The target was a dodecin domain-containing protein from Cyanobacteriota.

Target sequence: MTTLEKLLQVLSDGDWHSTEELVQEVGHRFSATIHVARQRGDRIEKRRCDRHQFEYRLLVTANR

Starting minibinder: SKEIEKLAEKVGKFVAKEIKSGNYDSKDVRKKAKKKFGLSKKEAKAALDILEDNLDIFIKYPELVPEIFSETFAIVLLMLNQ

Folding the sequences together gives this model.
């Protein structure tokens, strides 16, 4: 399974996932994979949840 | 792409130095790196994202900064320069 497929699988529930979780599930370089996903048109949001902690979520497509 | 890898290595070493000195202000590190290395707006944003995404591990294990930051940043720089 590619790192992109792992990322999208983790984010598929549409909920916020921590960067710590993404390191564990996708890898330490997951930030580059986020960039790939966004370049392809995936709508991925980032939010700060603490001074040094961030989360990502995938916005579910409306055309389902 | 040796030039991109060298730039990513230099920026990663700079980030490691900032973290080791106690500077955990990711936006400030981005601002300094952008100026010092002549990064574009998009390149500086990528550096900020990578730093933010790994900040808690970099604070705990600053020795990992050059490896993890530099490899990830090189990948994004290659994408941005294509």
């Amino acid at each position: 399974m590619t790192t992109l497929e792992k990322l999208l699988q983790v984010l598929s529930d549409g909920d916020w996932h921590s960067t710590e979780e993404l390191v564990q599930e996708v890898g330490h370089r997951f930030s580059a994979t986020i960039h790939v996903a966004r370049q392809r048109g995936d709508r991925i949001e980032k939010r700060r949840c603490d001074r040094h902690q961030f989360e990502y979520r995938l916005l579910v497509t409306a055309n389902r | 792409s040796k030039e991109i890898e060298k730039l990513a290595e230099k920026v990663g070493k700079f980030v490691a130095k900032e973290i080791k000195s106690g500077n955990y202000d990711s936006k400030d590190v981005r601002k300094k790196a952008k100026k010092k290395f002549g990064l574009s707006k998009k390149e500086a944003k990528a550096a900020l994202d990578i730093l933010e995404d790994n900040l808690d591990i970099f604070i705990k294990y600053p020795e990992l900064v050059p490896e993890i930051f530099s490899e990830t940043f090189a990948i994004v720089l290659l994408m941005l320069n294509q």

Every structure and outcome here was computed, and none was measured in a lab.

## Trial 1: Ile59 and Leu80

With valine in place of Ile59 and alanine in place of Leu80, predicted binding fell far below that of the starting binder, which remained the incumbent. Ile59, on helix 3, had rested against the target's His52, while Leu80, on helix 4, had grazed its His35. Both changes removed hydrophobic bulk, and the variant could not be placed reliably on the target.

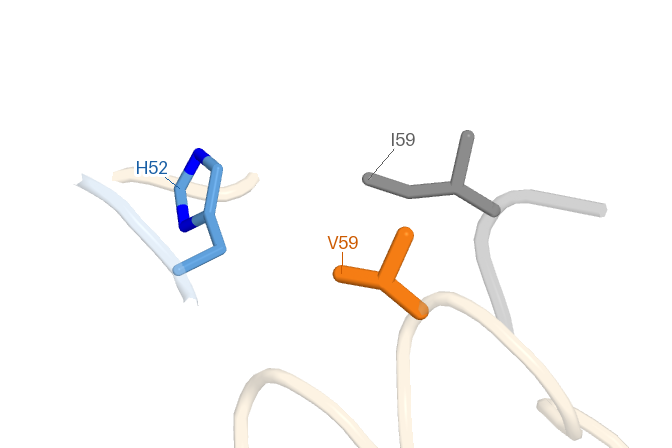
Valine in place of Ile59 near target His52, with the old side chain gray, the new one orange and the target blue. In every panel, a dashed line is a polar contact in that particular model; some don't hold up in repeat predictions, and the text doesn't count them.

## Trial 2: Leu55

Isoleucine in place of Leu55 helped predicted binding and was carried forward. Both isomers lay against the target's His52. Elsewhere, binder Met79 gained contact with target Ala32, while binder Asp53 lost a backbone hydrogen bond with target Thr19 and binder Ile68 eased away from target His28. These shifts did not clearly explain the gain.

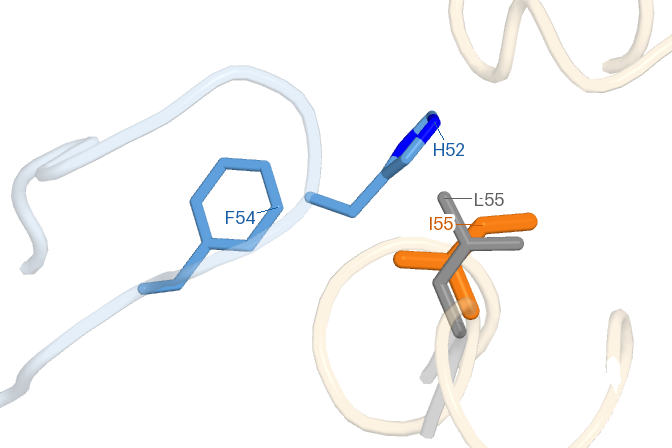
Isoleucine in place of Leu55, with target His52 and Phe54.

## Trial 3: Val76 and Met79

Next came glutamate in place of Val76 and phenylalanine in place of Met79, and modelled affinity worsened greatly. The original pair had covered the target's Ala32, His35 and Val36, and no dependable complex emerged without them. A charge on this largely nonpolar patch or a rigid ring could each have been responsible.

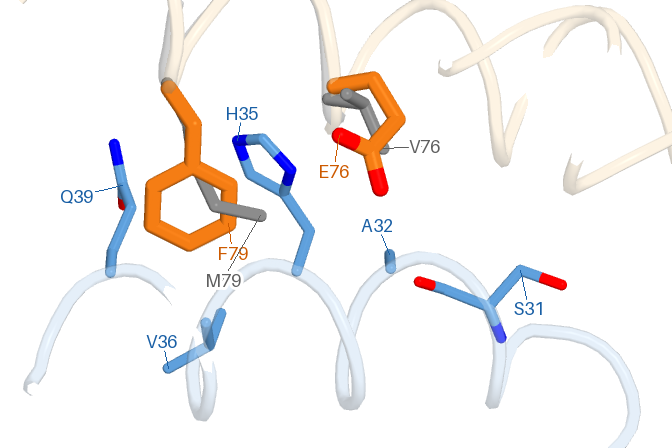
Glutamate in place of Val76 and phenylalanine in place of Met79, overlaid on the earlier pose near target Ala32, His35 and Val36.

## Trial 4: Ile68

Leucine in place of Ile68 left predicted affinity greatly diminished versus the incumbent. Ile68 had only brushed the target's His28, yet moving its branch point left the binder's placement uncertain. So light a contact did not account for the loss.

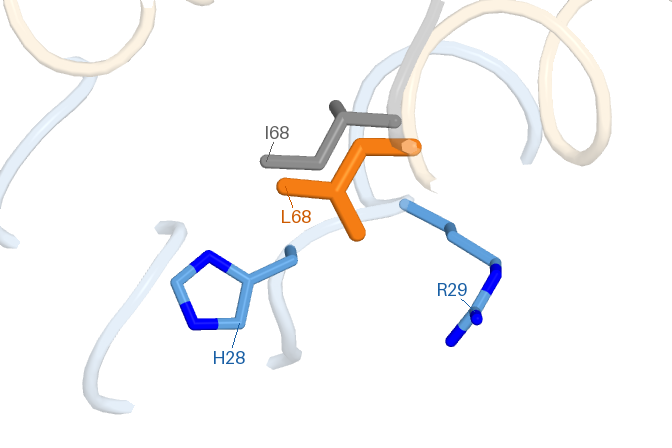
Leucine in place of Ile68, with target His28 and Arg29.

## Trial 5: Tyr24 and Asp53

With alanine in place of Tyr24 and glutamine in place of Asp53, computed binding fell steeply. Tyr24, in a loop, had hardly reached the target's His52. Asp53 had nestled against the target's Thr19, Phe30 and Tyr56, hydrogen-bonded to its Ser31 and Tyr56, and formed a salt bridge with its Lys46. The variant had no convincing bound arrangement. A longer, neutral side chain plausibly disrupted that network, though the two changes were not separated.

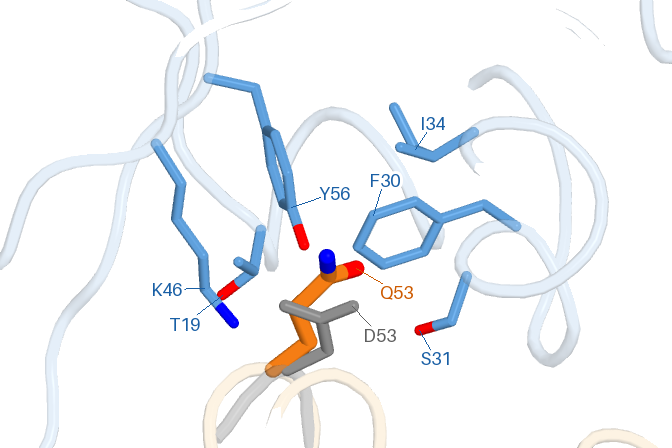
Glutamine in place of Asp53, overlaid on the earlier pose among target Thr19, Phe30, Ser31, Lys46 and Tyr56.

## Trial 6: Leu80

Valine in place of Leu80 badly hurt predicted binding. In the incumbent, Leu80 had leaned on the target's His35, whereas the variant found no clear seat. Valine is shorter and less comfortable in a helix, and either property may have mattered.

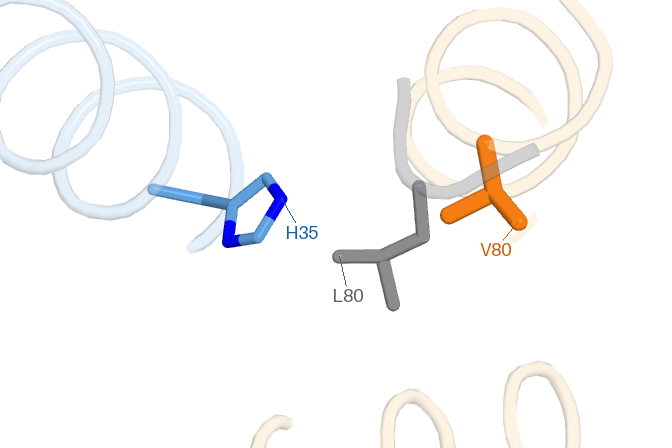
Valine in place of Leu80, with target His35.

## Trial 7: Thr72

Phenylalanine went in place of Thr72, and expected affinity worsened sharply. The small threonine had fitted against the target's Arg29 and Ala32. No reliable docking was predicted with the ring, which probably needed more room than this spot offered.

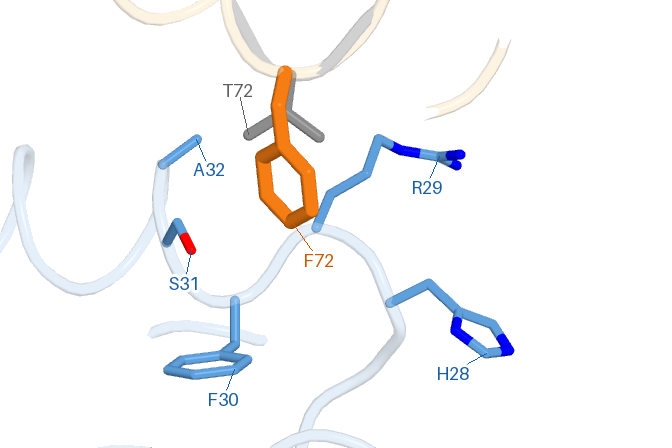
Phenylalanine in place of Thr72, overlaid on the earlier pose beside target His28 through Ala32.

## Trial 8: Ile75 and Met79

Glutamine in place of Ile75 and lysine in place of Met79 left modelled affinity far below the incumbent's. Ile75 had touched the target's Arg29 and Ala32, and Met79 its Ala32, His35 and Val36. The variant's position was unresolved, perhaps because polar side chains made poor cover for the alanine and valine there. Neither change could be blamed alone.

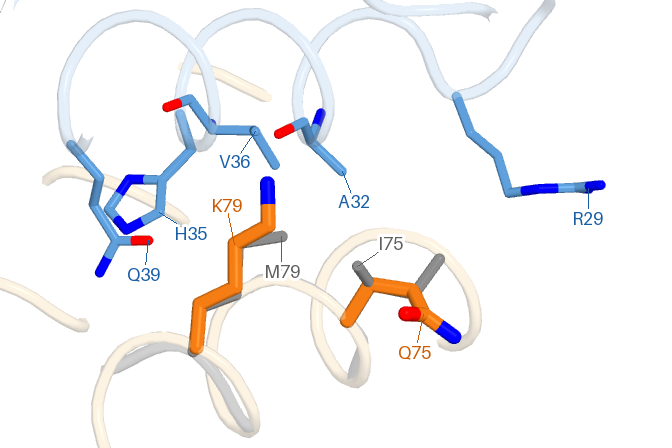
Glutamine in place of Ile75 and lysine in place of Met79, overlaid on the earlier pose near target Arg29, Ala32, His35 and Val36.

## Trial 9: Ile50 and Asp53

With threonine in place of Ile50 and asparagine in place of Asp53, predicted binding dropped a long way. Ile50 had only skimmed the target's Ser31. Asparagine kept the size of Asp53 but lacked the charge that had paired with target Lys46. That may have contributed, but there was no trustworthy complex to inspect.

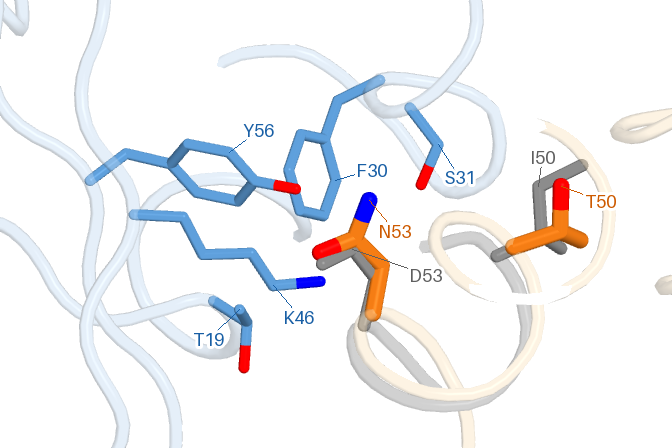
Threonine in place of Ile50 and asparagine in place of Asp53, overlaid on the earlier pose near target Ser31, Lys46 and Tyr56.

## Trial 10: Asp49 and Asp53

Isoleucine in place of Asp49, together with asparagine in place of Asp53, severely hurt computed binding. Both aspartates had formed salt bridges with the target's Lys46, and Asp49 another with its Arg38. The binder no longer docked convincingly, plausibly because this basic patch had lost two acidic partners at once.

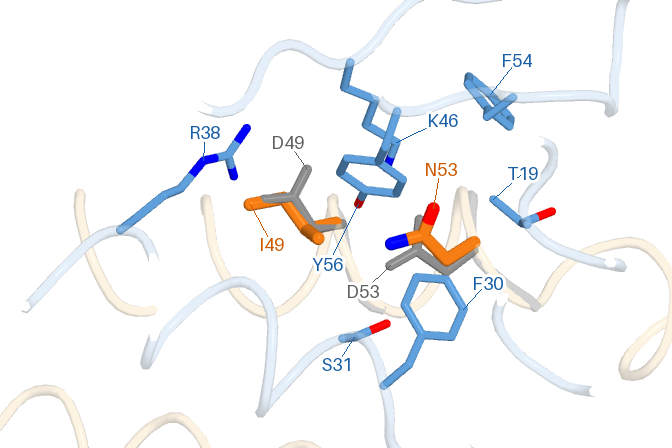
Isoleucine in place of Asp49 and asparagine in place of Asp53, overlaid on the earlier pose near target Arg38, Lys46 and Tyr56.

## Trial 11: Arg30 and Leu64

The binder received valine in place of Arg30 and arginine in place of Leu64, and predicted affinity improved. Both changes joined the incumbent. Neither position, on helices 2 and 4 respectively, held a consistent target contact before or after. Binder Ile68 settled back against target His28, and binder Met79 lost touch with target Ala32. The benefit may have been indirect and could not be assigned to either change.

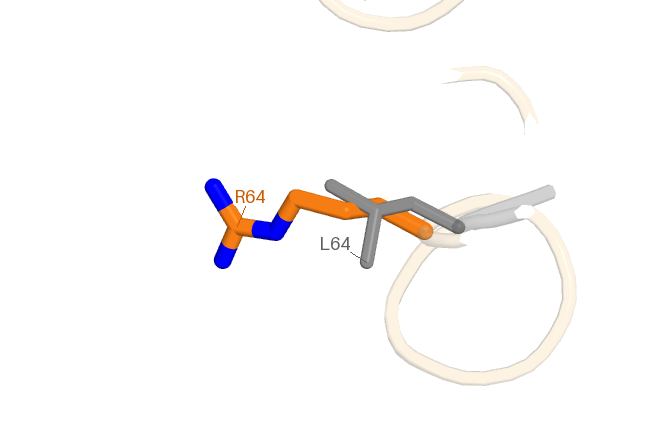
Arginine in place of Leu64, with no target residue close enough to draw.

## Trial 12: Asp53

Asparagine in place of Asp53, this time alone, diminished predicted affinity versus the incumbent. The amide kept the contacts with target Thr19, Phe30 and Tyr56 and the hydrogen bonds to target Ser31 and Tyr56. However, the salt bridge with target Lys46 became a hydrogen bond. Backbone hydrogen bonds also vanished between this position and target Thr19, and between binder Asp49 and target Lys46. With shape so nearly preserved, the negative charge itself appeared to matter.

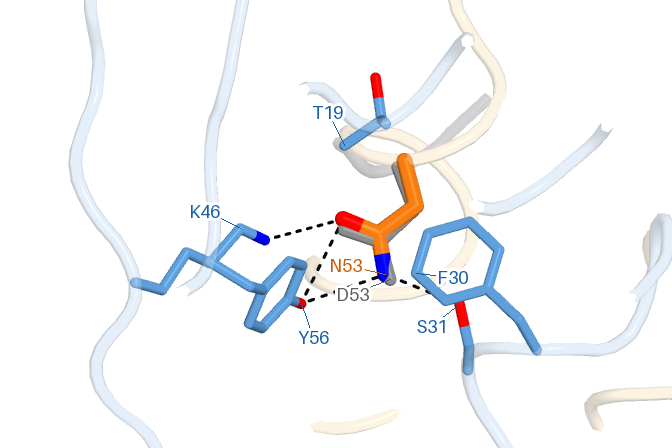
Asparagine in place of Asp53, among target Thr19, Phe30, Ser31, Lys46 and Tyr56.

## Trial 13: Glu52

With arginine in place of Glu52, modelled binding plunged. Glu52 had lain against the target's Lys46 and Phe54, forming a salt bridge with the lysine. Reversing the charge likely turned attraction into repulsion, and no credible bound structure remained.

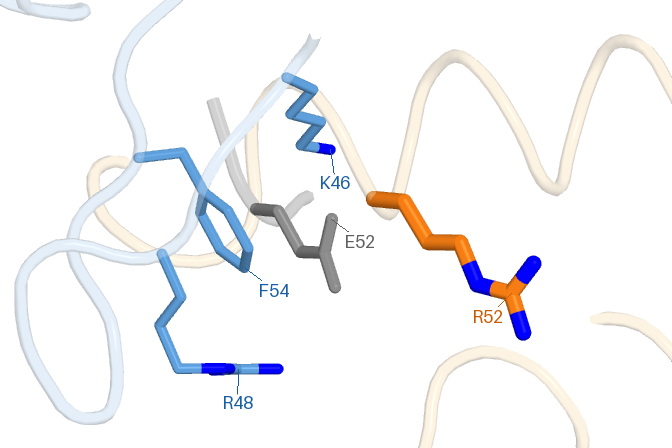
Arginine in place of Glu52, with target Lys46, Arg48 and Phe54.

## Trial 14: Ile59

Tried by itself, valine in place of Ile59 hurt predicted binding. One carbon shorter, valine no longer kept hold of the target's His52, and binder Asp49 lost its backbone hydrogen bond with target Lys46. The extra reach of isoleucine seemed to be useful here.

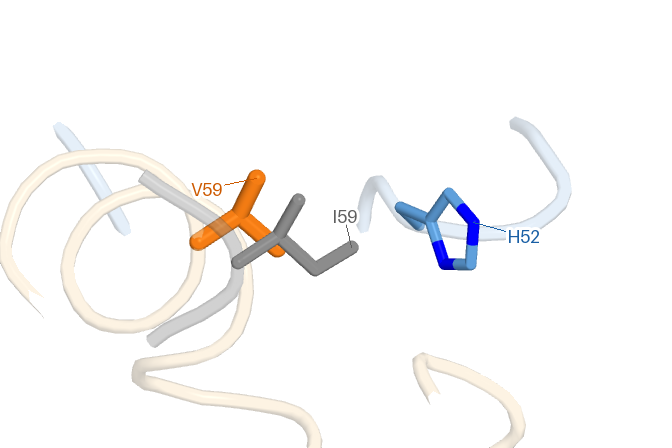
Valine in place of Ile59, with target His52.

## Trial 15: Asp53 and Met79

Lysine went in place of Asp53 and phenylalanine in place of Met79, and computed affinity worsened drastically. Asp53 had paired with the target's Lys46, and Met79 had rested on its His35 and Val36. The variant could not be positioned with any certainty. Repulsion between the lysines was a likely cause, although the ring may have added to it.

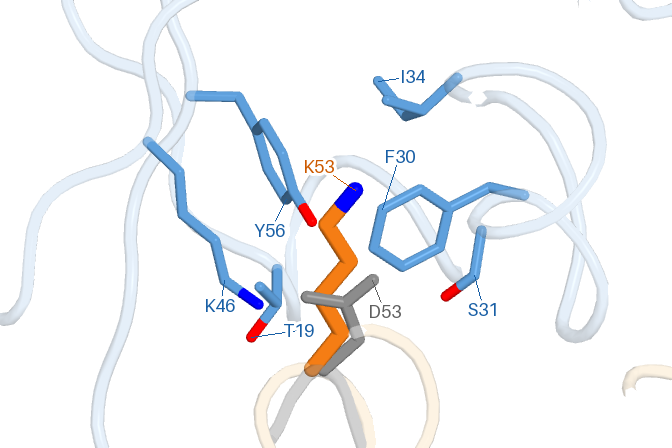
Lysine in place of Asp53, overlaid on the earlier pose near target Thr19, Ser31, Lys46 and Tyr56.

## Trial 16: Asn54 and Thr72

Histidine in place of Asn54 and asparagine in place of Thr72 improved predicted affinity over the incumbent, and both were kept. Asn54 had made only glancing contact with the target's Val23, His28 and Ser31, whereas His54 pressed against its His28 and Phe30 and hydrogen-bonded to its Ser31. Asn72 retained threonine's contacts with target Arg29, Ser31 and Ala32 and added hydrogen bonds to the backbone of target His28 and Ala32.

Elsewhere, binder Asp53 fitted more closely against target Ser31, and binder Met79 reached target Gln39. Binder Lys45 no longer sat near the like charge of target Arg38, while binder Leu80 lost contact with target His35. The new hydrogen bonds plausibly helped, but neither change was tested alone.

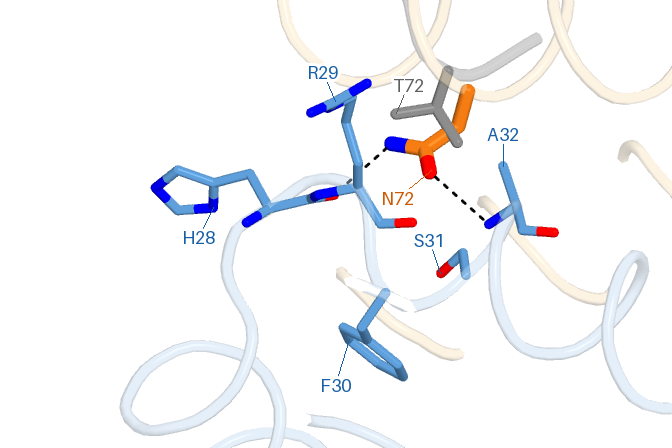
Asparagine in place of Thr72, beside target His28 through Ala32.

## What this target wants

The best design carried His54, Ile55, Val30, Arg64 and Asn72 as its changes. It was predicted to bind far better than the starting design, with a confidently modelled interface.

Final sequence: SKEIEKLAEKVGKFVAKEIKSGNYDSKDVVKKAKKKFGLSKKEAKAALDILEDHIDIFIKYPERVPEIFSENFAIVLLMLNQ

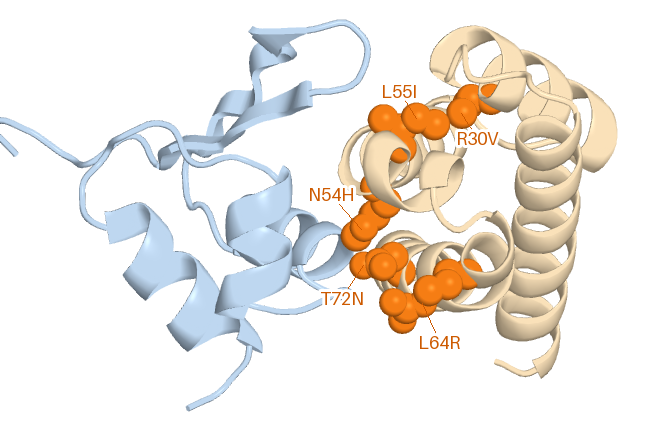
The whole final complex, with the target pale blue, the binder pale orange and the changed side chains as orange spheres.

On binder helix 3, the predictions favored an acidic cluster of Asp49, Glu52 and Asp53 around the target's Lys46. Single changes supported the need for a negative charge at positions 52 and 53. They also favored isoleucines at 55 and 59 against the target's His52, while the best design set His54 against its His28, Phe30 and Ser31.

On helix 4, the favored design had a compact hydrogen-bonding residue at 72 next to the target backbone, with Glu71 paired to target Arg29. Hydrophobic Ile75, Val76 and Met79 covered the target's Ala32, His35 and Val36.

The predictions argued against neutralizing or reversing the acidic cluster, putting a large ring at 72, and shortening 59 or 80. Polar or charged residues at 75, 76 and 79, and phenylalanine at 79, also fared poorly, though only in paired changes. Even a light contact was no guarantee of tolerance, since position 68 strongly preferred isoleucine to leucine.